# Shaping a nanobody against a DUF4145 domain-containing protein

The surface covered by this nanobody is a patch of helices and adjoining loops on a bacterial DUF4145 domain-containing protein. It presents a mixture of charged, polar and nonpolar side chains.

Target sequence: MPRALVANTRGYIEKVVDQVNGCYEKGWFDGCAVMMRRLLETLIIECFEKHGIANKIKDTRNGDFLYLSELIGHTLKERAWNLGRNSKRALPILKAVGDQSAHSRRYNAHREDIDKLLPDFRTACQELLYIAGLK

Starting nanobody: QVQLQESGGGLVQAGGSLRLSCAASGITIDTYDLAWYRQTPGKQRERIAIITNFGVALYVDSVKGRFTISRDDAKNTMYLQMNSLIPEDTAVYYCNLYRDSTFKTEEFWGRGTQVTVSS

Computed backbone of the complex, before any changes:
């Protein structure tokens, strides 16, 4: 993930990207997949907040943000913005790979699993940053 | 009260097929990732297949091409089609519902169903 894509956006976004890159460089591909998933969750929330529609992604009972499956569902259906076809396809896949890495004791993500995702991950992050008014 | 009920297990000859079902009650499954796990005696429970709420299916290498996970959200049920069974597939199979965010997790388990593959 090029660091320049998130420079001067938000400190916590920059730190998450540093963790994605650090895990990748050290060969910690399960950690990489989990942090990529976390970045997507964060960026989605930023999009809804920027557009004043964050209530669509909150549990009405307690005000907490919804689960990631619901965040992605809302993001794909939202009419306030346009995601490219590749990004729409990539979000569910990126979540699925991150979930597998986070929750399977014997699953180990390989470099190839991450490398297949990186172009679409970068594109999805670029689009979400633009939608959130951060780039 | 959330309950997950597996069915369709049993004894089968090597090369045979079984179809497992997991019916959920007390919850709707449409926003959960659904998974099948299996456990052999003396070993840790292993996730072998997952299907996300968006229909993305992933498998461990040992079952790829032989097993198919599916979901029918209208029936609140998920399935595991198991083909070309081998004795190494003998295990207790559990269904699992899962969803999370950065700060919270929700997970439910079935009671398990035995699958035994004879040589």
């Amino acid at each position: 993930m090029p660091r320049a894509l998130v420079a001067n956006t938000r400190g916590y976004i920059e730190k998450v990207v540093d963790q994605v890159n650090g895990c990748y460089e050290k060969g910690w591909f399960d950690g990489c997949a989990v942090m990529m998933r976390r970045l997507l969750e964060t960026l989605i929330i930023e999009c809804f907040e920027k557009h004043g529609i964050a209530n669509k992604i909150k549990d009405t009972r307690n005000g907490d943000f919804l689960y990631l499956s619901e965040l992605i569902g809302h993001t794909l259906k939202e009419r306030a913005w346009n995601l490219g076809r590749n990004s729409k396809r990539a979000l569910p896949i990126l979540k699925a790979v991150g979930d597998q890495s986070a929750h399977s004791r014997r699953y180990n993500a390989h470099r190839e699993d991450i490398d297949k995702l990186l172009p679409d991950f970068r594109t999805a992050c670029q689009e979400l940053l633009y939608i959130a008014g951060l780039k | 009260q959330v309950q997950l009920q597996e069915s369709g297990g049993g004894l089968v000859q090597a090369g045979g097929s079984l179809r497992l079902s997991c019916a959920a009650s007390g919850i709707t499954i449409d926003t959960y990732d659904l998974a099948w796990y299996r456990q052999t005696p003396g070993k840790q429970r292993e996730r072998i297949a997952i299907i996300t709420n968006f229909g993305v299916a992933l498998y461990v290498d040992s079952v790829k091409g032989r097993f198919t996970i599916s979901r029918d959200d209208a029936k609140n049920t998920m399935y595991l089609q198991m083909n070309s069974l081998i004795p190494e597939d003998t295990a207790v199979y559990y269904c699992n519902l899962y969803r999370d965010s950065t700060f919270k997790t929700e997970e439910f388990w079935g009671r398990g169903t035995q699958v035994t593959v004879s040589s």

Residues are numbered sequentially along each chain, not by an antibody scheme. All structures and changes in binding are computed predictions, unconfirmed by measurement. Each candidate is made from, and compared with, the parent sequence, meaning the best design so far.

## 1. N53T

How should N53T, in CDR2, rank against the parent sequence?

Result: Below it in predicted binding. The binder's Asn53 rests against target Ser69, which threonine hardly reaches. Contacts also shift elsewhere, with binder Val56 leaving target Ala96, so the branched side chain may unsettle the loop.

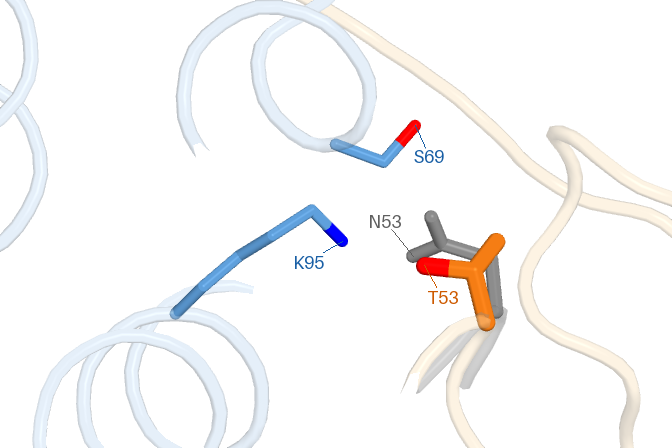
N53T near Ser69 and Lys95, with the old side chain gray, the new one orange and target residues blue. Here and below, any dashes link polar atoms that lie close in one sampled model; the text counts only contacts that most of the models share.

## 2. T105I

Would T105I, in CDR3, make a stronger or a weaker candidate?

Result: Neither; it is predicted to be equivalent, and is not kept. Threonine and isoleucine both merely graze target Tyr67, so the added nonpolar surface apparently finds little to cover.

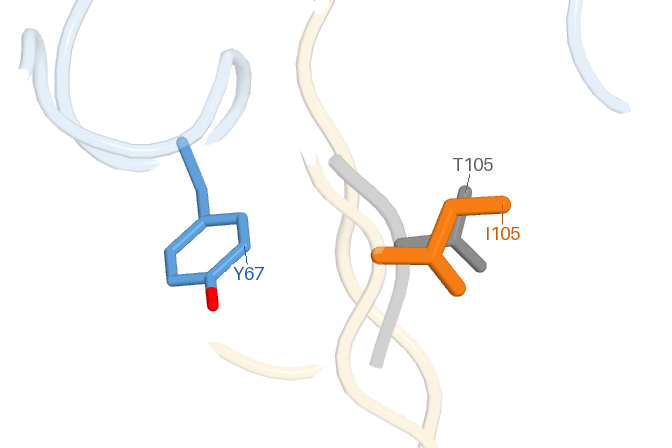
T105I beside target Tyr67.

## 3. N53D

What does N53D do to target engagement?

Result: Probably weakens it, by prediction. Aspartate trades asparagine's contact with target Ser69 for a salt bridge to target Lys95. Binder Asp33 already pairs with that lysine, so another carboxylate may not repay the cost of shedding its water.

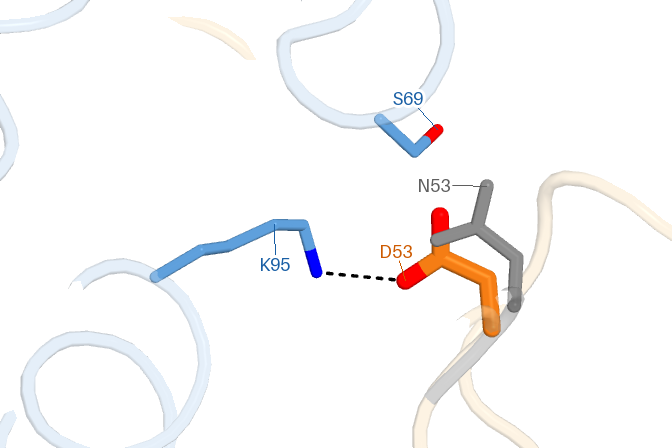
N53D with target Ser69 and Lys95.

## 4. Y98G

Tighter or looser binding after Y98G, in CDR3?

Result: Neither, really, as modelled, and the binder keeps Tyr98. Its ring lies against target His103 and its side chain can take part in hydrogen bonding, whereas glycine holds no lasting contact. Losing both the packing and a hydrogen bond to His103 apparently costs little.

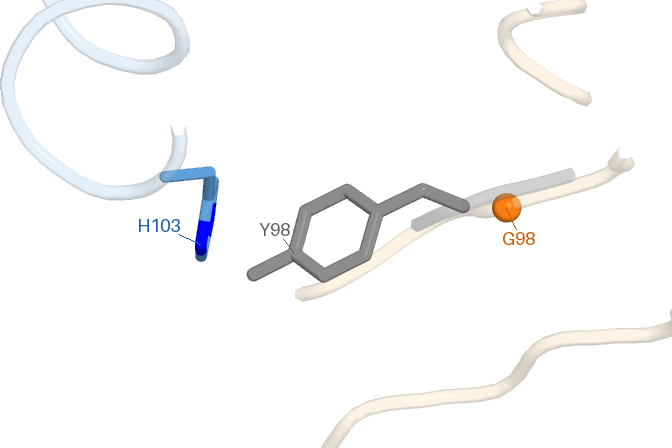
Y98G beside target His103.

## 5. F54K/V56N

Where should the CDR2 pair F54K/V56N rank against the parent sequence?

Result: Far below it, with no reliable binding arrangement predicted. Binder Phe54 nestles among target Ser69, Ile72, Gly73, Leu76 and Pro92, while binder Val56 covers target Pro92 and Ala96. Charged and polar replacements probably suit this largely nonpolar patch poorly, though their effects cannot be separated.

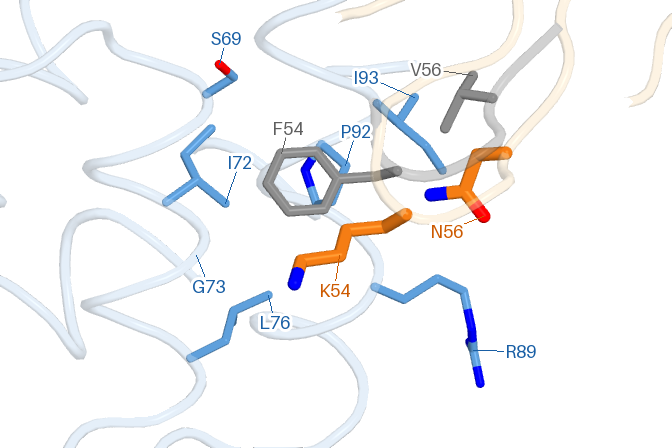
F54K/V56N with target residues including Ile72, Leu76 and Pro92.

## 6. T102R

Is T102R, in CDR3, a stronger or a weaker candidate?

Result: It seems equivalent in the computation, so threonine stays. Arginine keeps the backbone hydrogen bond to target Glu41 but exchanges the side-chain one for a bond to target Thr42. It also lies against target Arg38, where repulsion between positive charges may cancel the added packing.

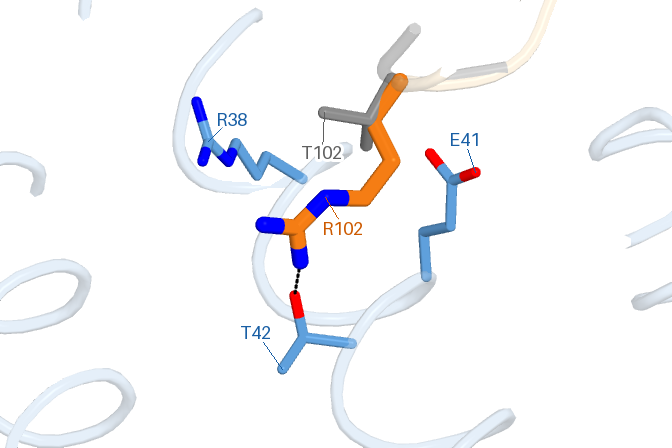
T102R with target Arg38, Glu41 and Thr42.

## 7. D33Y

What follows for target engagement from D33Y, in CDR1?

Result: Probably much weaker engagement; no convincing complex is predicted. Binder Asp33 forms a salt bridge with target Lys95. Tyrosine cannot supply that charge, and its ring may also crowd the site.

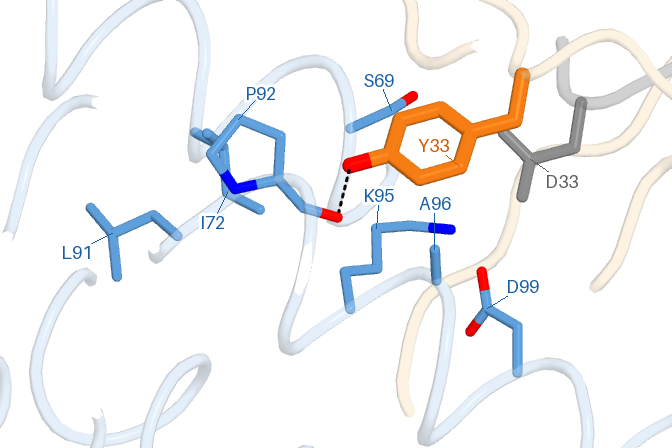
D33Y with target residues including Lys95, Ala96 and Asp99.

## 8. N53H/Y98S

Tighter or looser after N53H/Y98S?

Result: Much looser, by prediction, and the nanobody cannot be placed with confidence. In the parent sequence these positions meet target Ser69 and His103, respectively. Since Y98G is tolerated, suspicion falls on the bulkier histidine, but neither substitution is tested alone.

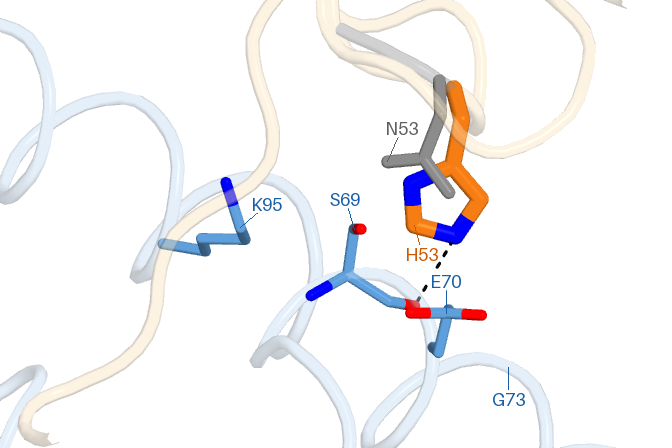
N53H with target Ser69, Glu70, Gly73 and Lys95.

## 9. D33M

How should D33M rank against the parent sequence?

Result: Below it in computed binding. Methionine removes a negative charge near target Asp99, which it only brushes, but gives up the salt bridge to target Lys95. Taken with D33Y, this suggests that the bridge outweighs the nearby repulsion.

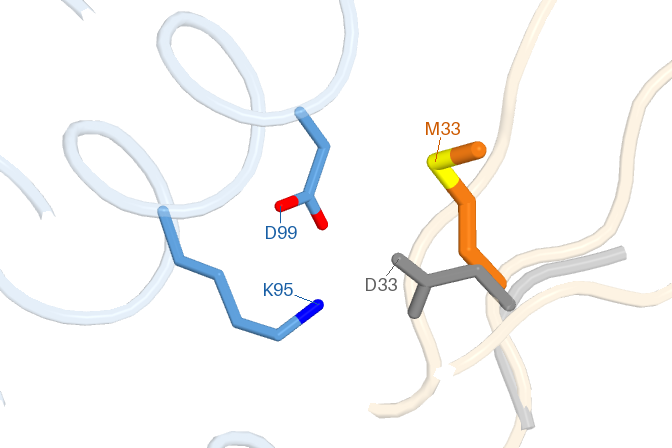
D33M with target Lys95 and Asp99.

## 10. T105G

Would T105G be a stronger or a weaker candidate?

Result: Weaker, the prediction suggests. Both residues only skim target Tyr67, so contacts do not explain the loss. Because isoleucine is tolerated here, one possibility is that a branched residue steadies CDR3 while glycine lets it flex.

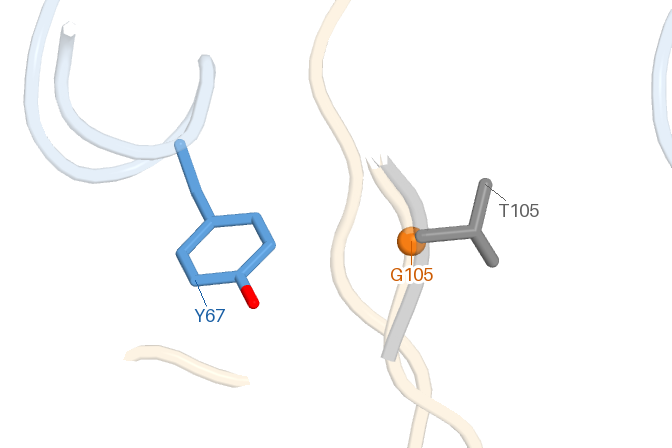
T105G beside target Tyr67.

## 11. Y98M/R99S

What is the consequence of Y98M/R99S for engagement?

Result: Probably far weaker engagement, as the modelling settles on no trustworthy complex. Binder Arg99 lies along target Tyr67 and pairs with target Glu70, and serine has neither its reach nor its charge. Given Y98G, losing arginine is the likelier cause, although this pair cannot establish that.

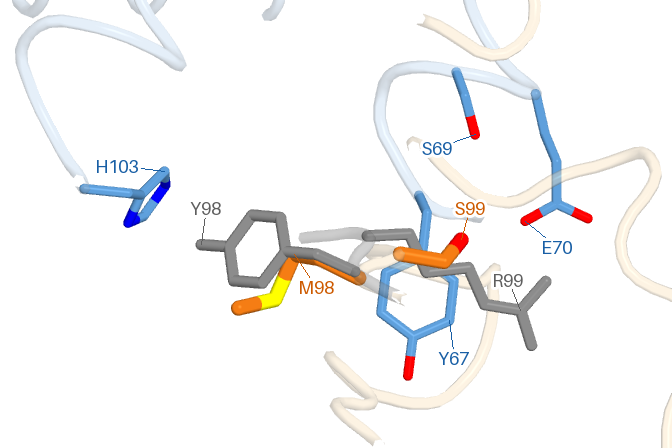
Y98M/R99S overlaid on the parent's pose, with target Tyr67, Ser69, Glu70 and His103.

## 12. T31I

Tighter or looser after T31I, in CDR1?

Result: Tighter, as predicted, and this becomes the parent sequence. Threonine's backbone hydrogen bond to target Ser69 and its contact with target Glu70 disappear, leaving isoleucine just brushing Ser69. Those local losses do not explain the gain.

Elsewhere, binder Arg47 gains a backbone hydrogen bond to target Ser104, binder Ile50 meets target Ala96, and binder Tyr98 leaves target His103. The nanobody may be seating itself differently overall.

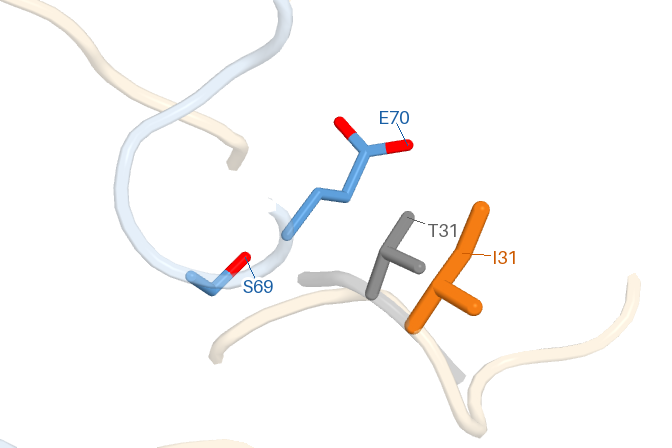
T31I with target Ser69 and Glu70.

## 13. N53R/S101T

Where should N53R/S101T rank against the new parent sequence?

Result: Far below it, with no dependable placement predicted. Binder Asn53 now scarcely meets target Ser69, while binder Ser101 sits against target Tyr67. Both replacements add bulk, and either could disturb the fit.

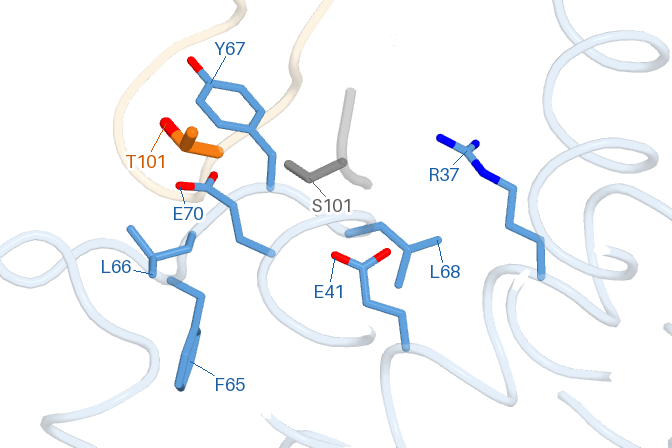
S101T overlaid on the parent's pose, with target residues including Phe65, Tyr67 and Leu68.

## 14. D100E

Does D100E, in CDR3, make a stronger or a weaker candidate?

Result: Stronger, it seems from the computation, and it is carried forward. Glutamate preserves aspartate's salt bridge to target Arg37, backbone pairing with target Leu68 and hydrogen bond to target His103, and remains near the like charge of target Asp99. It now also packs against His103, plausibly thanks to its extra methylene group. Farther away, binder Asp61 gains a hydrogen bond to target His110.

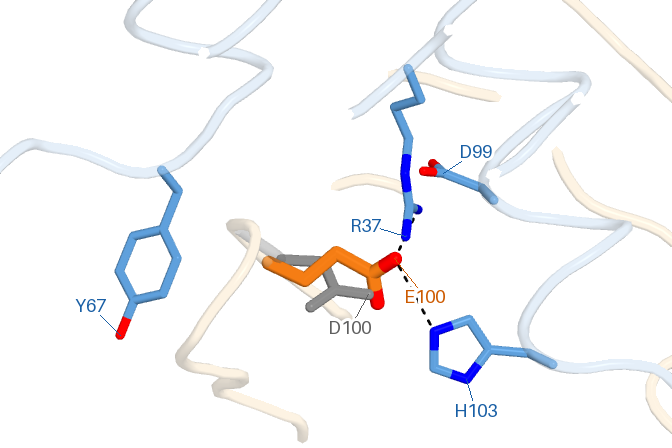
D100E with target Arg37, Tyr67, Asp99 and His103.

## 15. L58F/Y98S

What should L58F/Y98S do to engagement?

Result: Probably weaken it greatly; the predicted complex is no longer reliable. Binder Leu58 fits against target Ala96 and Val97, and binder Tyr98 now touches and hydrogen-bonds to target Asp99. Phenylalanine may be too large, or tyrosine may matter more with its new partner.

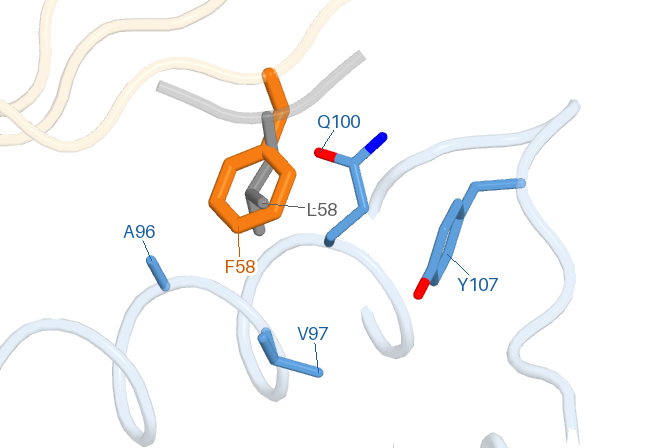
L58F with target Ala96, Val97, Gln100 and Tyr107.

## 16. R99L

Tighter or looser after R99L?

Result: Much looser, as modelled. Leucine retains the packing against target Tyr67 but loses the salt bridge to target Glu70. This points to arginine's charge as an important contribution that nonpolar contact cannot replace.

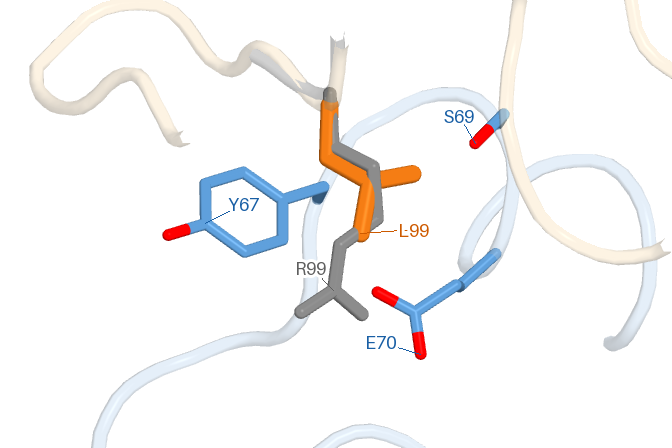
R99L with target Tyr67, Ser69 and Glu70.

## 17. R99N

How should R99N rank against the parent sequence?

Result: Far below it, and no credible bound structure is predicted. Asparagine is polar but short and neutral, so it presumably cannot match arginine's reach along target Tyr67 or its attraction to target Glu70.

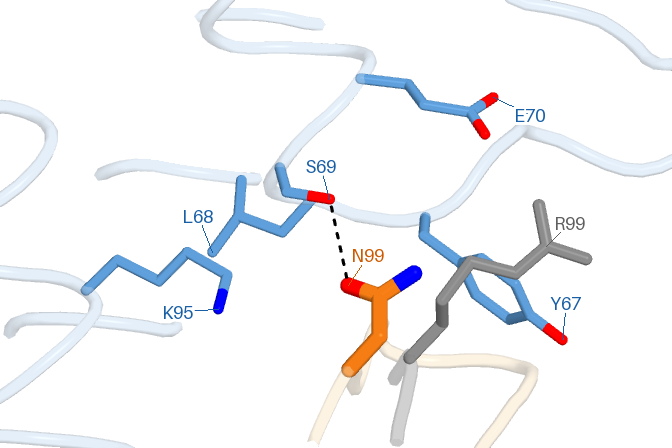
R99N with target residues including Tyr67 and Glu70.

## 18. G55N/T102E

Would G55N/T102E be a stronger or a weaker candidate?

Result: Stronger, by prediction, and both substitutions are kept. Binder position 55, in CDR2, makes no persistent target contact before or after. Binder Glu102 gains a salt bridge to target Arg38 and keeps the backbone hydrogen bond to target Glu41, though it loses threonine's other bond to that residue and brings a like charge close. The bridge is the plausible benefit, but an effect of Asn55 on the binder's loop cannot be excluded.

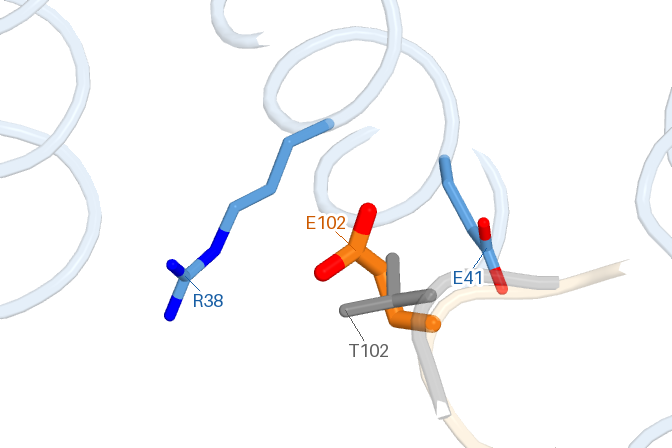
T102E with target Arg38 and Glu41.

## What this target wants

The best design carries T31I/G55N/D100E/T102E. It is predicted to bind far better than the starting nanobody, with a confidently modelled interface.

Final sequence: QVQLQESGGGLVQAGGSLRLSCAASGITIDIYDLAWYRQTPGKQRERIAIITNFNVALYVDSVKGRFTISRDDAKNTMYLQMNSLIPEDTAVYYCNLYRESEFKTEEFWGRGTQVTVSS

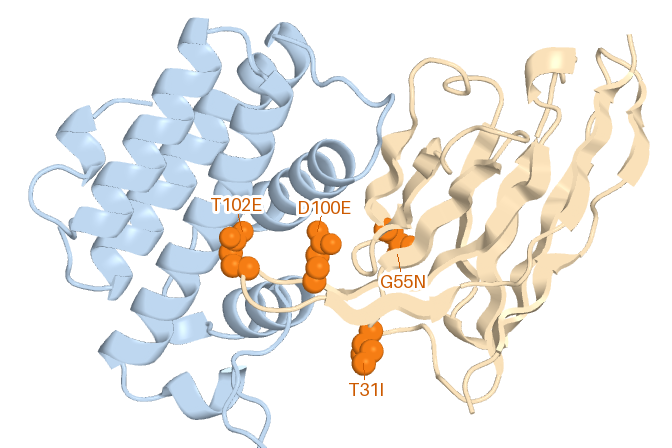
The final complex, with the target pale blue, the binder pale orange and side chains that differ from the start as orange spheres.

The predictions favor complementary charges: binder Asp33 against target Lys95, binder Arg99 against target Glu70, and binder Glu100 against target Arg37, where the longer acid also rests on target His103. Binder Glu102 facing target Arg38 fits this pattern, though it is tested only alongside G55N.

They also favor nonpolar CDR2 side chains, with binder Phe54, Val56 and Leu58 covering the target's surface around Ile72, Pro92 and Ala96, although that evidence comes from paired substitutions. Isoleucine is preferred to threonine at binder position 31, perhaps indirectly.

On the binder, the predictions argue against removing the charge at 33 or 99, making 54 and 56 polar together, replacing Asn53, or placing glycine at 105. As N53D shows, a new salt bridge alone does not guarantee better predicted binding.